Biochemist: Which surface of the target, the flagellar export chaperone FliS from Nitrospirota, does this minibinder cover?

Target: MQEQELSSPDVNELNRIKTILMLYEGASNFTKIARKKMEVGDSIGRSHYIGKTSAIIRELSNSLTMDGGDISRNLRNLYDFVHGCLHKAETQNDTKALDEAEKVIEILRSAWKELSSKN

Starting binder: MSMEDVVEQIKRHRRKAKKDGNGDNSKKVRKIWVNVYFGDNSDEQERRFKRFWKRLNNDDDDDD

Here is the predicted structure of the unmutated complex.
Amino acid sequence: MQEQELSSPDVNELNRIKTILMLYEGASNFTKIARKKMEVGDSIGRSHYIGKTSAIIRELSNSLTMDGGDISRNLRNLYDFVHGCLHKAETQNDTKALDEAEKVIEILRSAWKELSSKN
Amino acid sequence: MSMEDVVEQIKRHRRKAKKDGNGDNSKKVRKIWVNVYFGDNSDEQERRFKRFWKRLNNDDDDDD
């Protein structure tokens, strides 16, 4: 692959999409690991992997720009909801709260997965 | 706005891009969603995400 011929704005755009997808895939993966830790009563593992999930969501939330308009505002509200769910899952061992956070993360991951493909 | 409304908005954006094919409409949707996170400082923000990811994965080694 010729790196200089592929330095167009379209290649950079796809690379940026893949970077966001990587973060959401990480969040999804860490949420699944946190669930396993909660199932076996590993409270240190629960806090560790919920913390990693929360860090990803915080990084995404902090990156939101006003250039996104209504979408950015809606995502900020959605991230606030996810943070609340993760907090409950961590502090109260609340598996239903973790399920709610995971559902939102999976929807976002799937949407970004579709954006990363040419289909 | 409810969480369900935001989630459905994301799903509609994904389906609209797919149903309209791979042409100009998909490119416009991609640009909108990229601007959500990258705006005018896209190269710097990309590097921040990559650096964050590397640091986050290094934390697994410290608690053993």

Structural biologist: A broad, mostly helical one. Binder helix 1 lies near target L78 and A111, helix 2 reaches I20 and W112, and helix 3 runs along T19, L23 and I56. All structures and outcomes here are computed, with no affinity measured.

Biochemist: Take the binder substitutions V to P at position 6 and R to K at position 14.

Structural biologist: V6 touches target N74 and L78, and R14 rests against E114. The pair is expected to enhance affinity and becomes the baseline. P6 nestles among target L78, I107, L108 and A111, while K14 forms a salt bridge and backbone hydrogen bond with E114. Either could help.

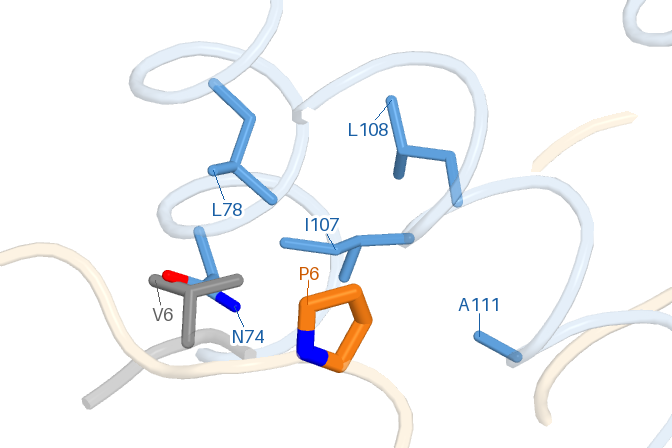
V to P at position 6 near target L78, I107 and A111, with old side chains gray, new ones orange and target residues blue. The close-ups each come from a single predicted structure, whose polar contacts are dashed; a bond that most other predictions lack is treated as absent in the text.

Biochemist: What about G to R at position 21 and E to R at position 46?

Structural biologist: G21 has no stable partner; E46 touches target R16 and hydrogen-bonds to T19. The modelled interaction gets weaker. R21 finds nothing, and R46 keeps T19 but trades R16 for N15, perhaps through charge repulsion.

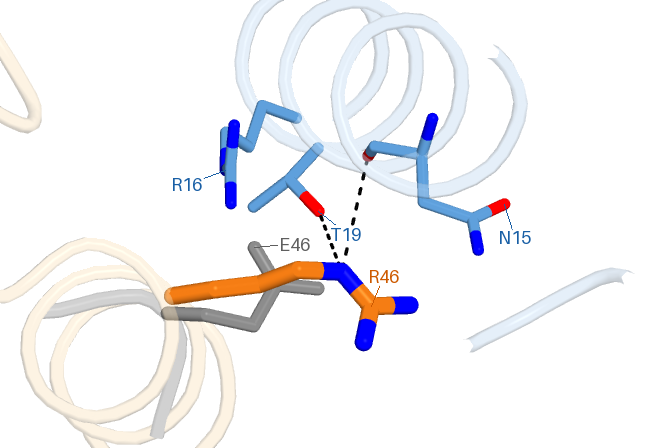
E to R at position 46, with target N15, R16 and T19.

Biochemist: K to E at position 11, with F to M at position 38?

Structural biologist: K11 lies against target E114, and F38 against R16 and I20. This scores below the baseline. E11 puts like charges together at E114, a plausible cost, though M38 may contribute despite keeping both partners.

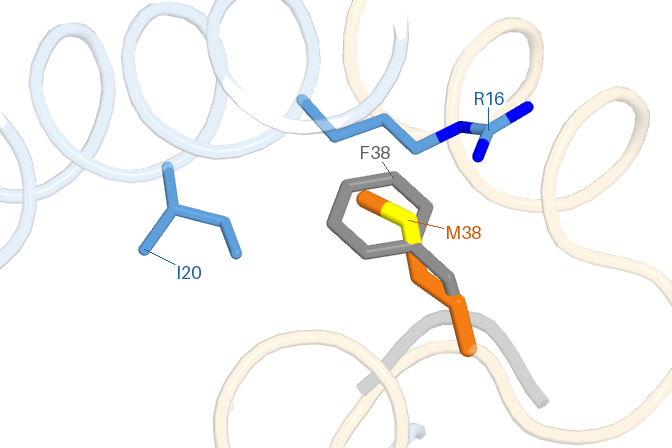
F to M at position 38, with target R16 and I20.

Biochemist: Suppose we change P to A at position 6 and I to N at position 10.

Structural biologist: P6 occupies its hydrophobic patch, and I10 touches target A111, E114 and L115. Predicted affinity falls. Both replacements reach only target L78, so helix 1 probably loses nonpolar packing.

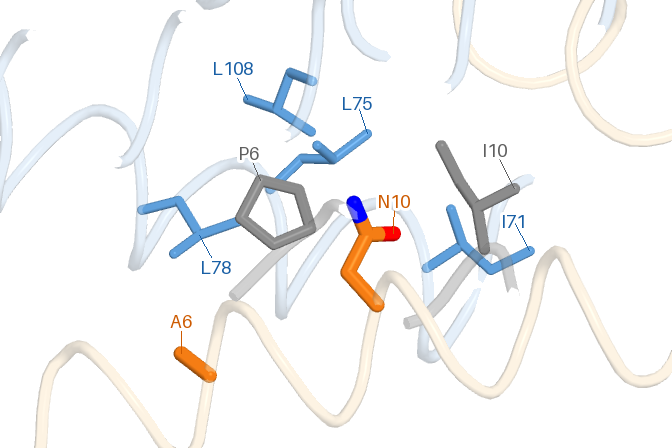
P to A at position 6 and I to N at position 10, with target L75, L78 and L108.

Biochemist: M to V at position 1 and V to I at position 7?

Structural biologist: M1 touches target N77; V7 touches S110 and A111. The score is essentially unchanged, so the baseline stays. V1 lets go and I7 keeps the same partners, suggesting M1's contact matters little.

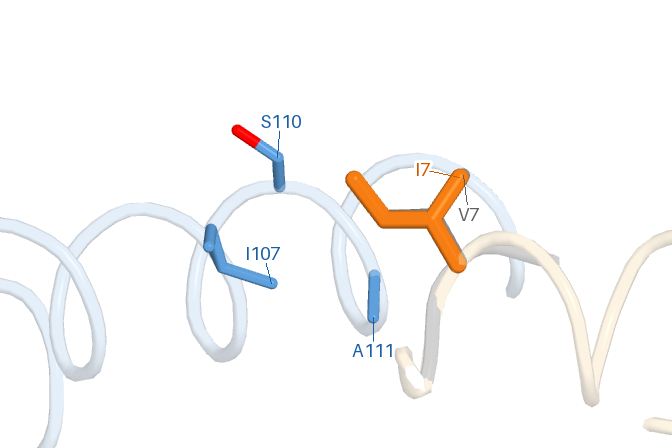
V to I at position 7, with target I107, S110 and A111.

Biochemist: How about P to A at position 6 with Y to L at position 37?

Structural biologist: P6 has its patch; Y37 sits among target I20, L60, L64, L75 and W112, hydrogen-bonding to Y24 and Y79. These substitutions are expected to reduce affinity. A6 touches only target N74 and L78, while L37 loses L60, L75 and both hydrogen bonds. Both sites look underfilled.

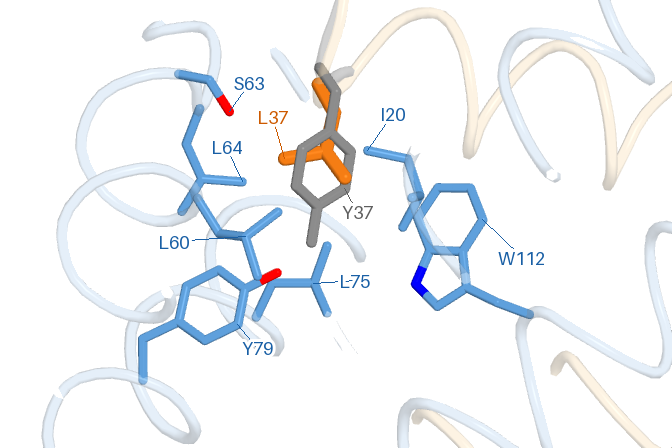
Y to L at position 37, with target I20, L60, Y79 and W112.

Biochemist: And Y to R at position 37, with Q to F at position 45?

Structural biologist: Y37 fills that pocket, whereas Q45 just grazes target S63. The variant scores far below the baseline. Its placement is too uncertain to read contacts, but burying a charge in a hydrophobic pocket would plausibly be costly.

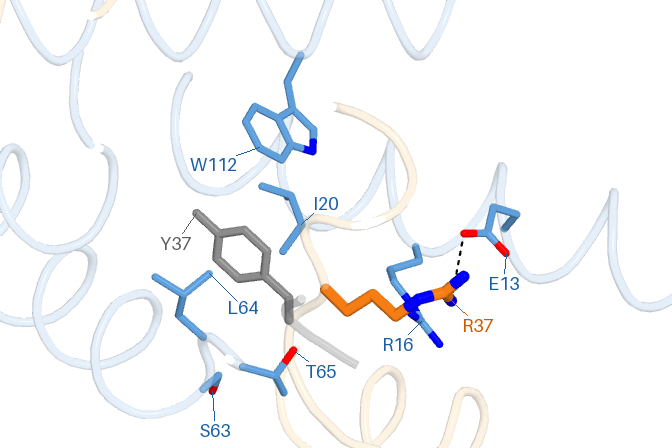
Y to R at position 37, with target I20, L64 and W112.

Biochemist: K to Q at position 50 and F to I at position 52?

Structural biologist: K50 touches target T19 and M22; F52 covers L23, A55, I56 and E59. The modelled interaction holds about steady. Q50 hydrogen-bonds to T19, and I52 keeps only A55 and E59, so the ring seems dispensable here.

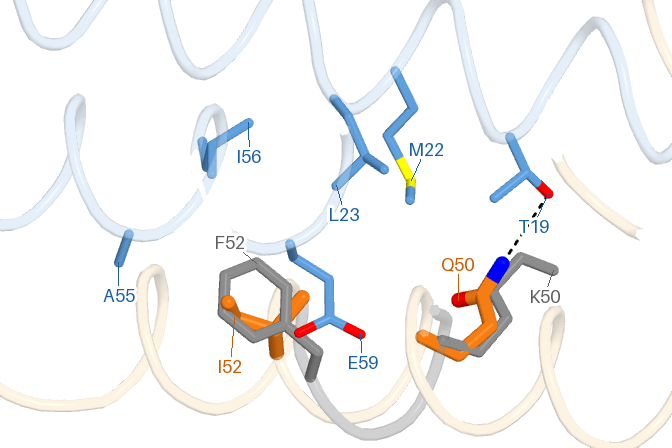
K to Q at position 50 and F to I at position 52, with target T19, A55 and E59.

Biochemist: What happens with P to V at position 6 and R to Y at position 30?

Structural biologist: P6 bridges target L78 and the helix bearing A111; R30 touches I17 and L115. Affinity is expected to drop. V6 contacts target N74, L75 and L78 but leaves that helix, and Y30 keeps only I17. Either loss could explain it.

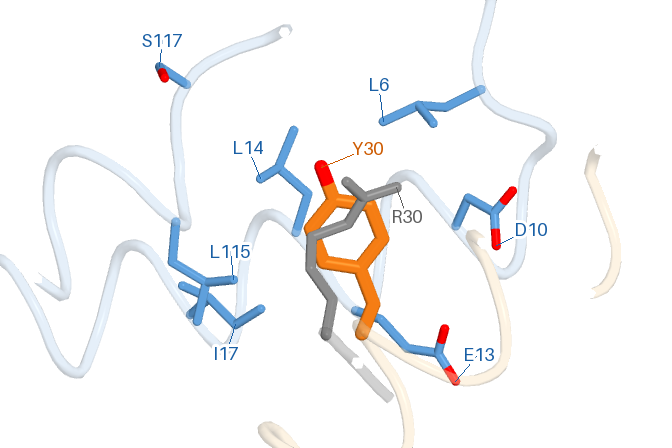
R to Y at position 30, with target I17 and L115.

Biochemist: P to L at position 6, plus Q to F at position 45?

Structural biologist: Again, P6 bridges those helices and Q45 brushes target S63. The modelled interaction gets much weaker. L6 reaches only target L75 and L78, and F45 has no lasting partner. Leucine may fit poorly, but both large drops so far include F45.

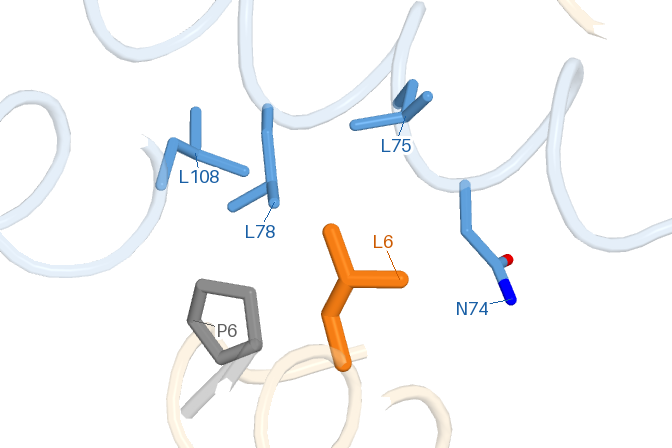
P to L at position 6, with target L75, L78 and L108.

Biochemist: E to A at position 46 and N to T at position 57?

Structural biologist: E46 meets target R16 and T19, while N57 skims F30 and K52. This scores level with the baseline. A46 retains only R16, and T57 has no steady contact. The T19 hydrogen bond appears optional, so the earlier R46 may have added a penalty of its own.

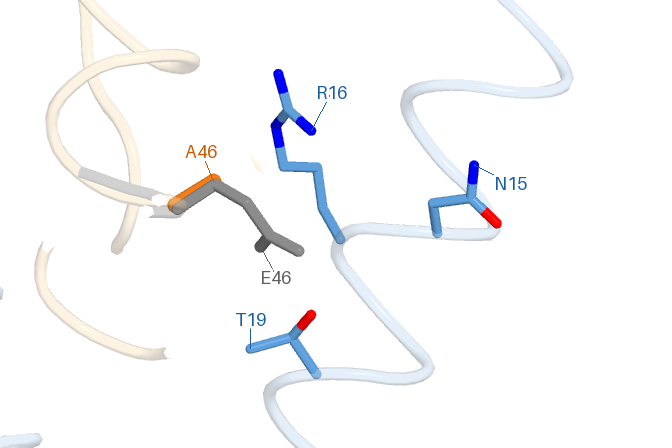
E to A at position 46, with target R16 and T19.

Biochemist: Consider V to L at position 36 and F to N at position 38.

Structural biologist: V36 touches target I71 and hydrogen-bonds through its backbone to T65; F38 covers R16 and I20. The pair is expected to reduce affinity. L36 keeps both partners and adds target G68, but N38 disengages, making the lost ring the likelier cause.

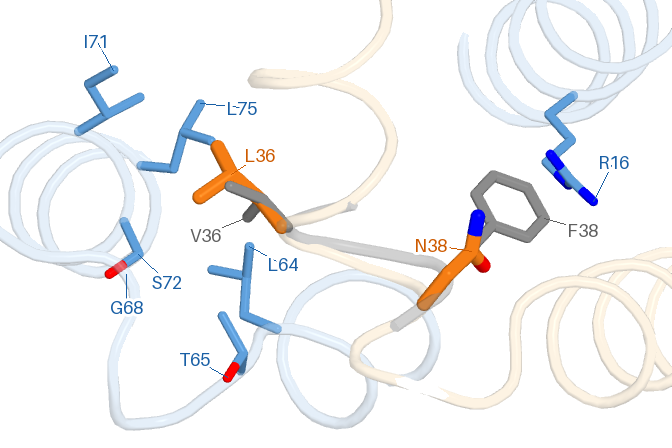
V to L at position 36 and F to N at position 38, with target R16, T65 and I71.

Biochemist: V to Y at position 29, with F to R at position 49?

Structural biologist: V29 scarcely reaches target L115, while F49 spans T19, I20, L23, E59, L60 and S63. Predicted affinity falls sharply. Y29 finds no partner; R49 hydrogen-bonds to S63 but loses T19 and L60. A charge probably suits this largely nonpolar groove poorly.

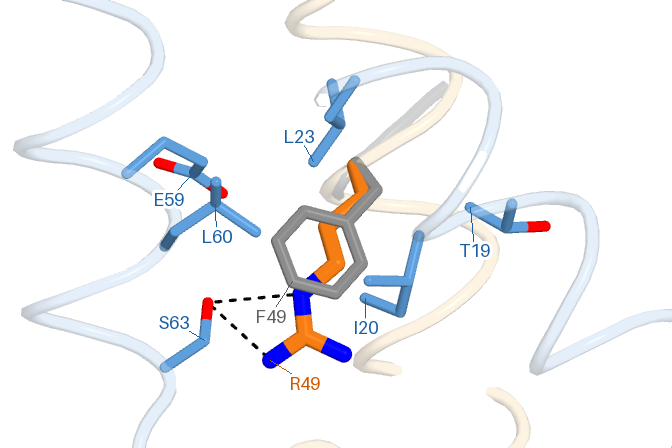
F to R at position 49, with target I20, L23, L60 and S63.

Biochemist: F to L at position 38 and L to M at position 56?

Structural biologist: F38 covers target R16 and I20; L56 touches F30, K52 and I56. The modelled interaction weakens. L38 loses I20, possibly the larger cost, since M56 merely exchanges F30 for A55.

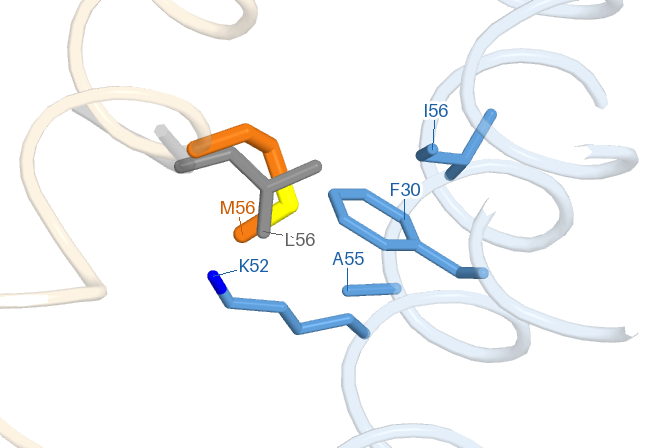
L to M at position 56, with target F30, K52, A55 and I56.

Biochemist: What of E to Y at position 4 and L to A at position 56?

Structural biologist: E4's backbone hydrogen-bonds to target N74, and L56 has those same contacts. Expected affinity stays about the same. Y4 leans on target N74 and L78, while A56 keeps only a backbone hydrogen bond to K52. Leucine looks dispensable, unless Y4 compensates.

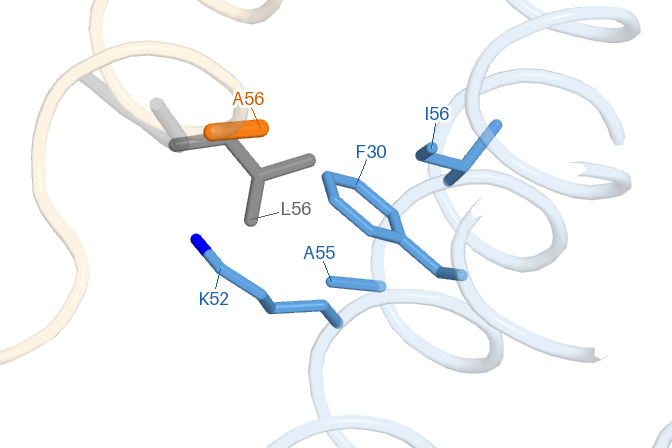
L to A at position 56, with target F30, K52 and I56.

Biochemist: F to T at position 38, together with F to W at position 52?

Structural biologist: F38 lies on target R16 and I20, and F52 on L23, A55, I56 and E59. The variant scores below the baseline. W52 preserves its partners, but T38 loses I20 and hardly reaches R16, again implicating position 38.

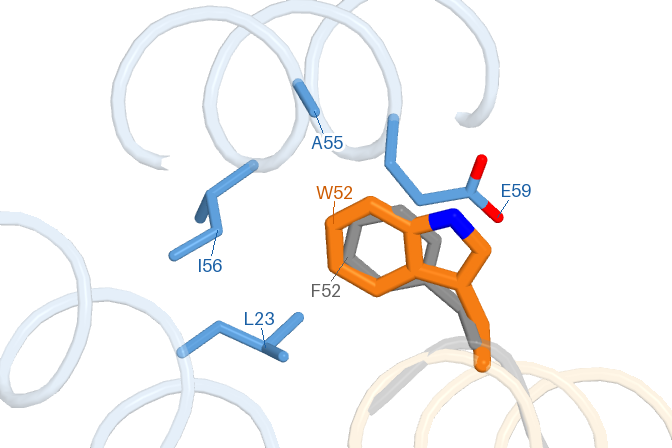
F to W at position 52, with target L23, A55, I56 and E59.

Biochemist: V to R at position 7 and N to L at position 57?

Structural biologist: V7 touches target S110 and A111, and N57 skims F30 and K52. The modelled interaction gets stronger, making this the baseline. R7 adds target I107, perhaps through its long aliphatic stem, while L57 only brushes F30. These small contact changes don't settle which helps.

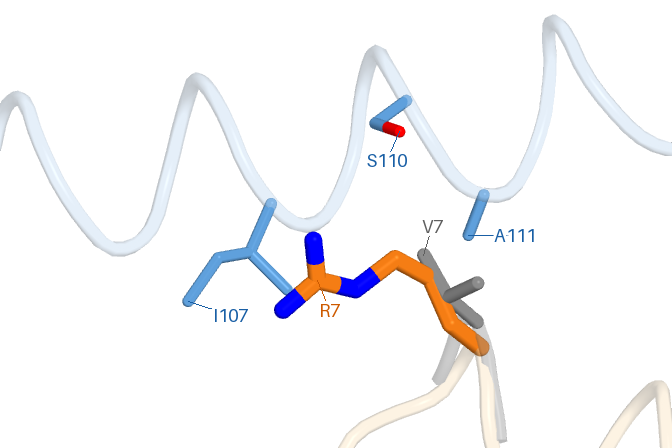
V to R at position 7, with target I107, S110 and A111.

Biochemist: Which design is best overall?

Structural biologist: That one, carrying P6, R7, K14 and L57. It scores far above the start, with a confidently predicted interface.

Final binder: MSMEDPREQIKRHKRKAKKDGNGDNSKKVRKIWVNVYFGDNSDEQERRFKRFWKRLLNDDDDDD

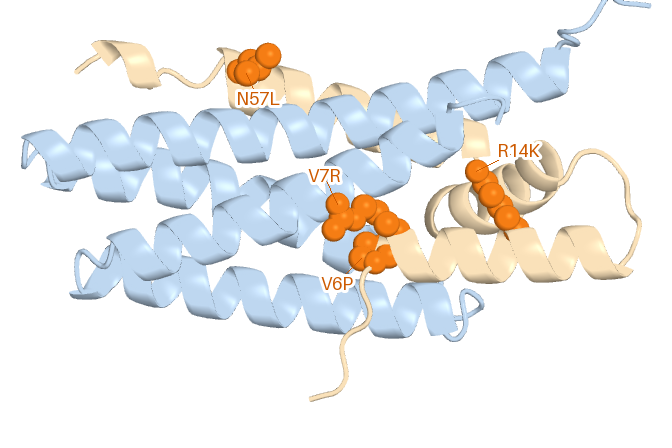
The final complex, with the target pale blue, the binder pale orange and side chains that differ from the start as orange spheres.

Biochemist: So what does this target want from a binder?

Structural biologist: Substitutions came in pairs, so individual roles are inferred. The predictions favor an aromatic core: binder Y37 in the pocket by target W112 and Y79, F38 over R16 and I20, and F49 between L23 and L60. On helix 1, they favor P6 and a hydrophobic residue at 10 near target A111, R7 reaching I107, and K14 pairing with E114. Binder positions 50, 52 and 56 seem more forgiving. The predictions argue against arginine at binder positions 37 and 49, replacing P6 or F38, phenylalanine at 45, and like charges beside target R16 or E114.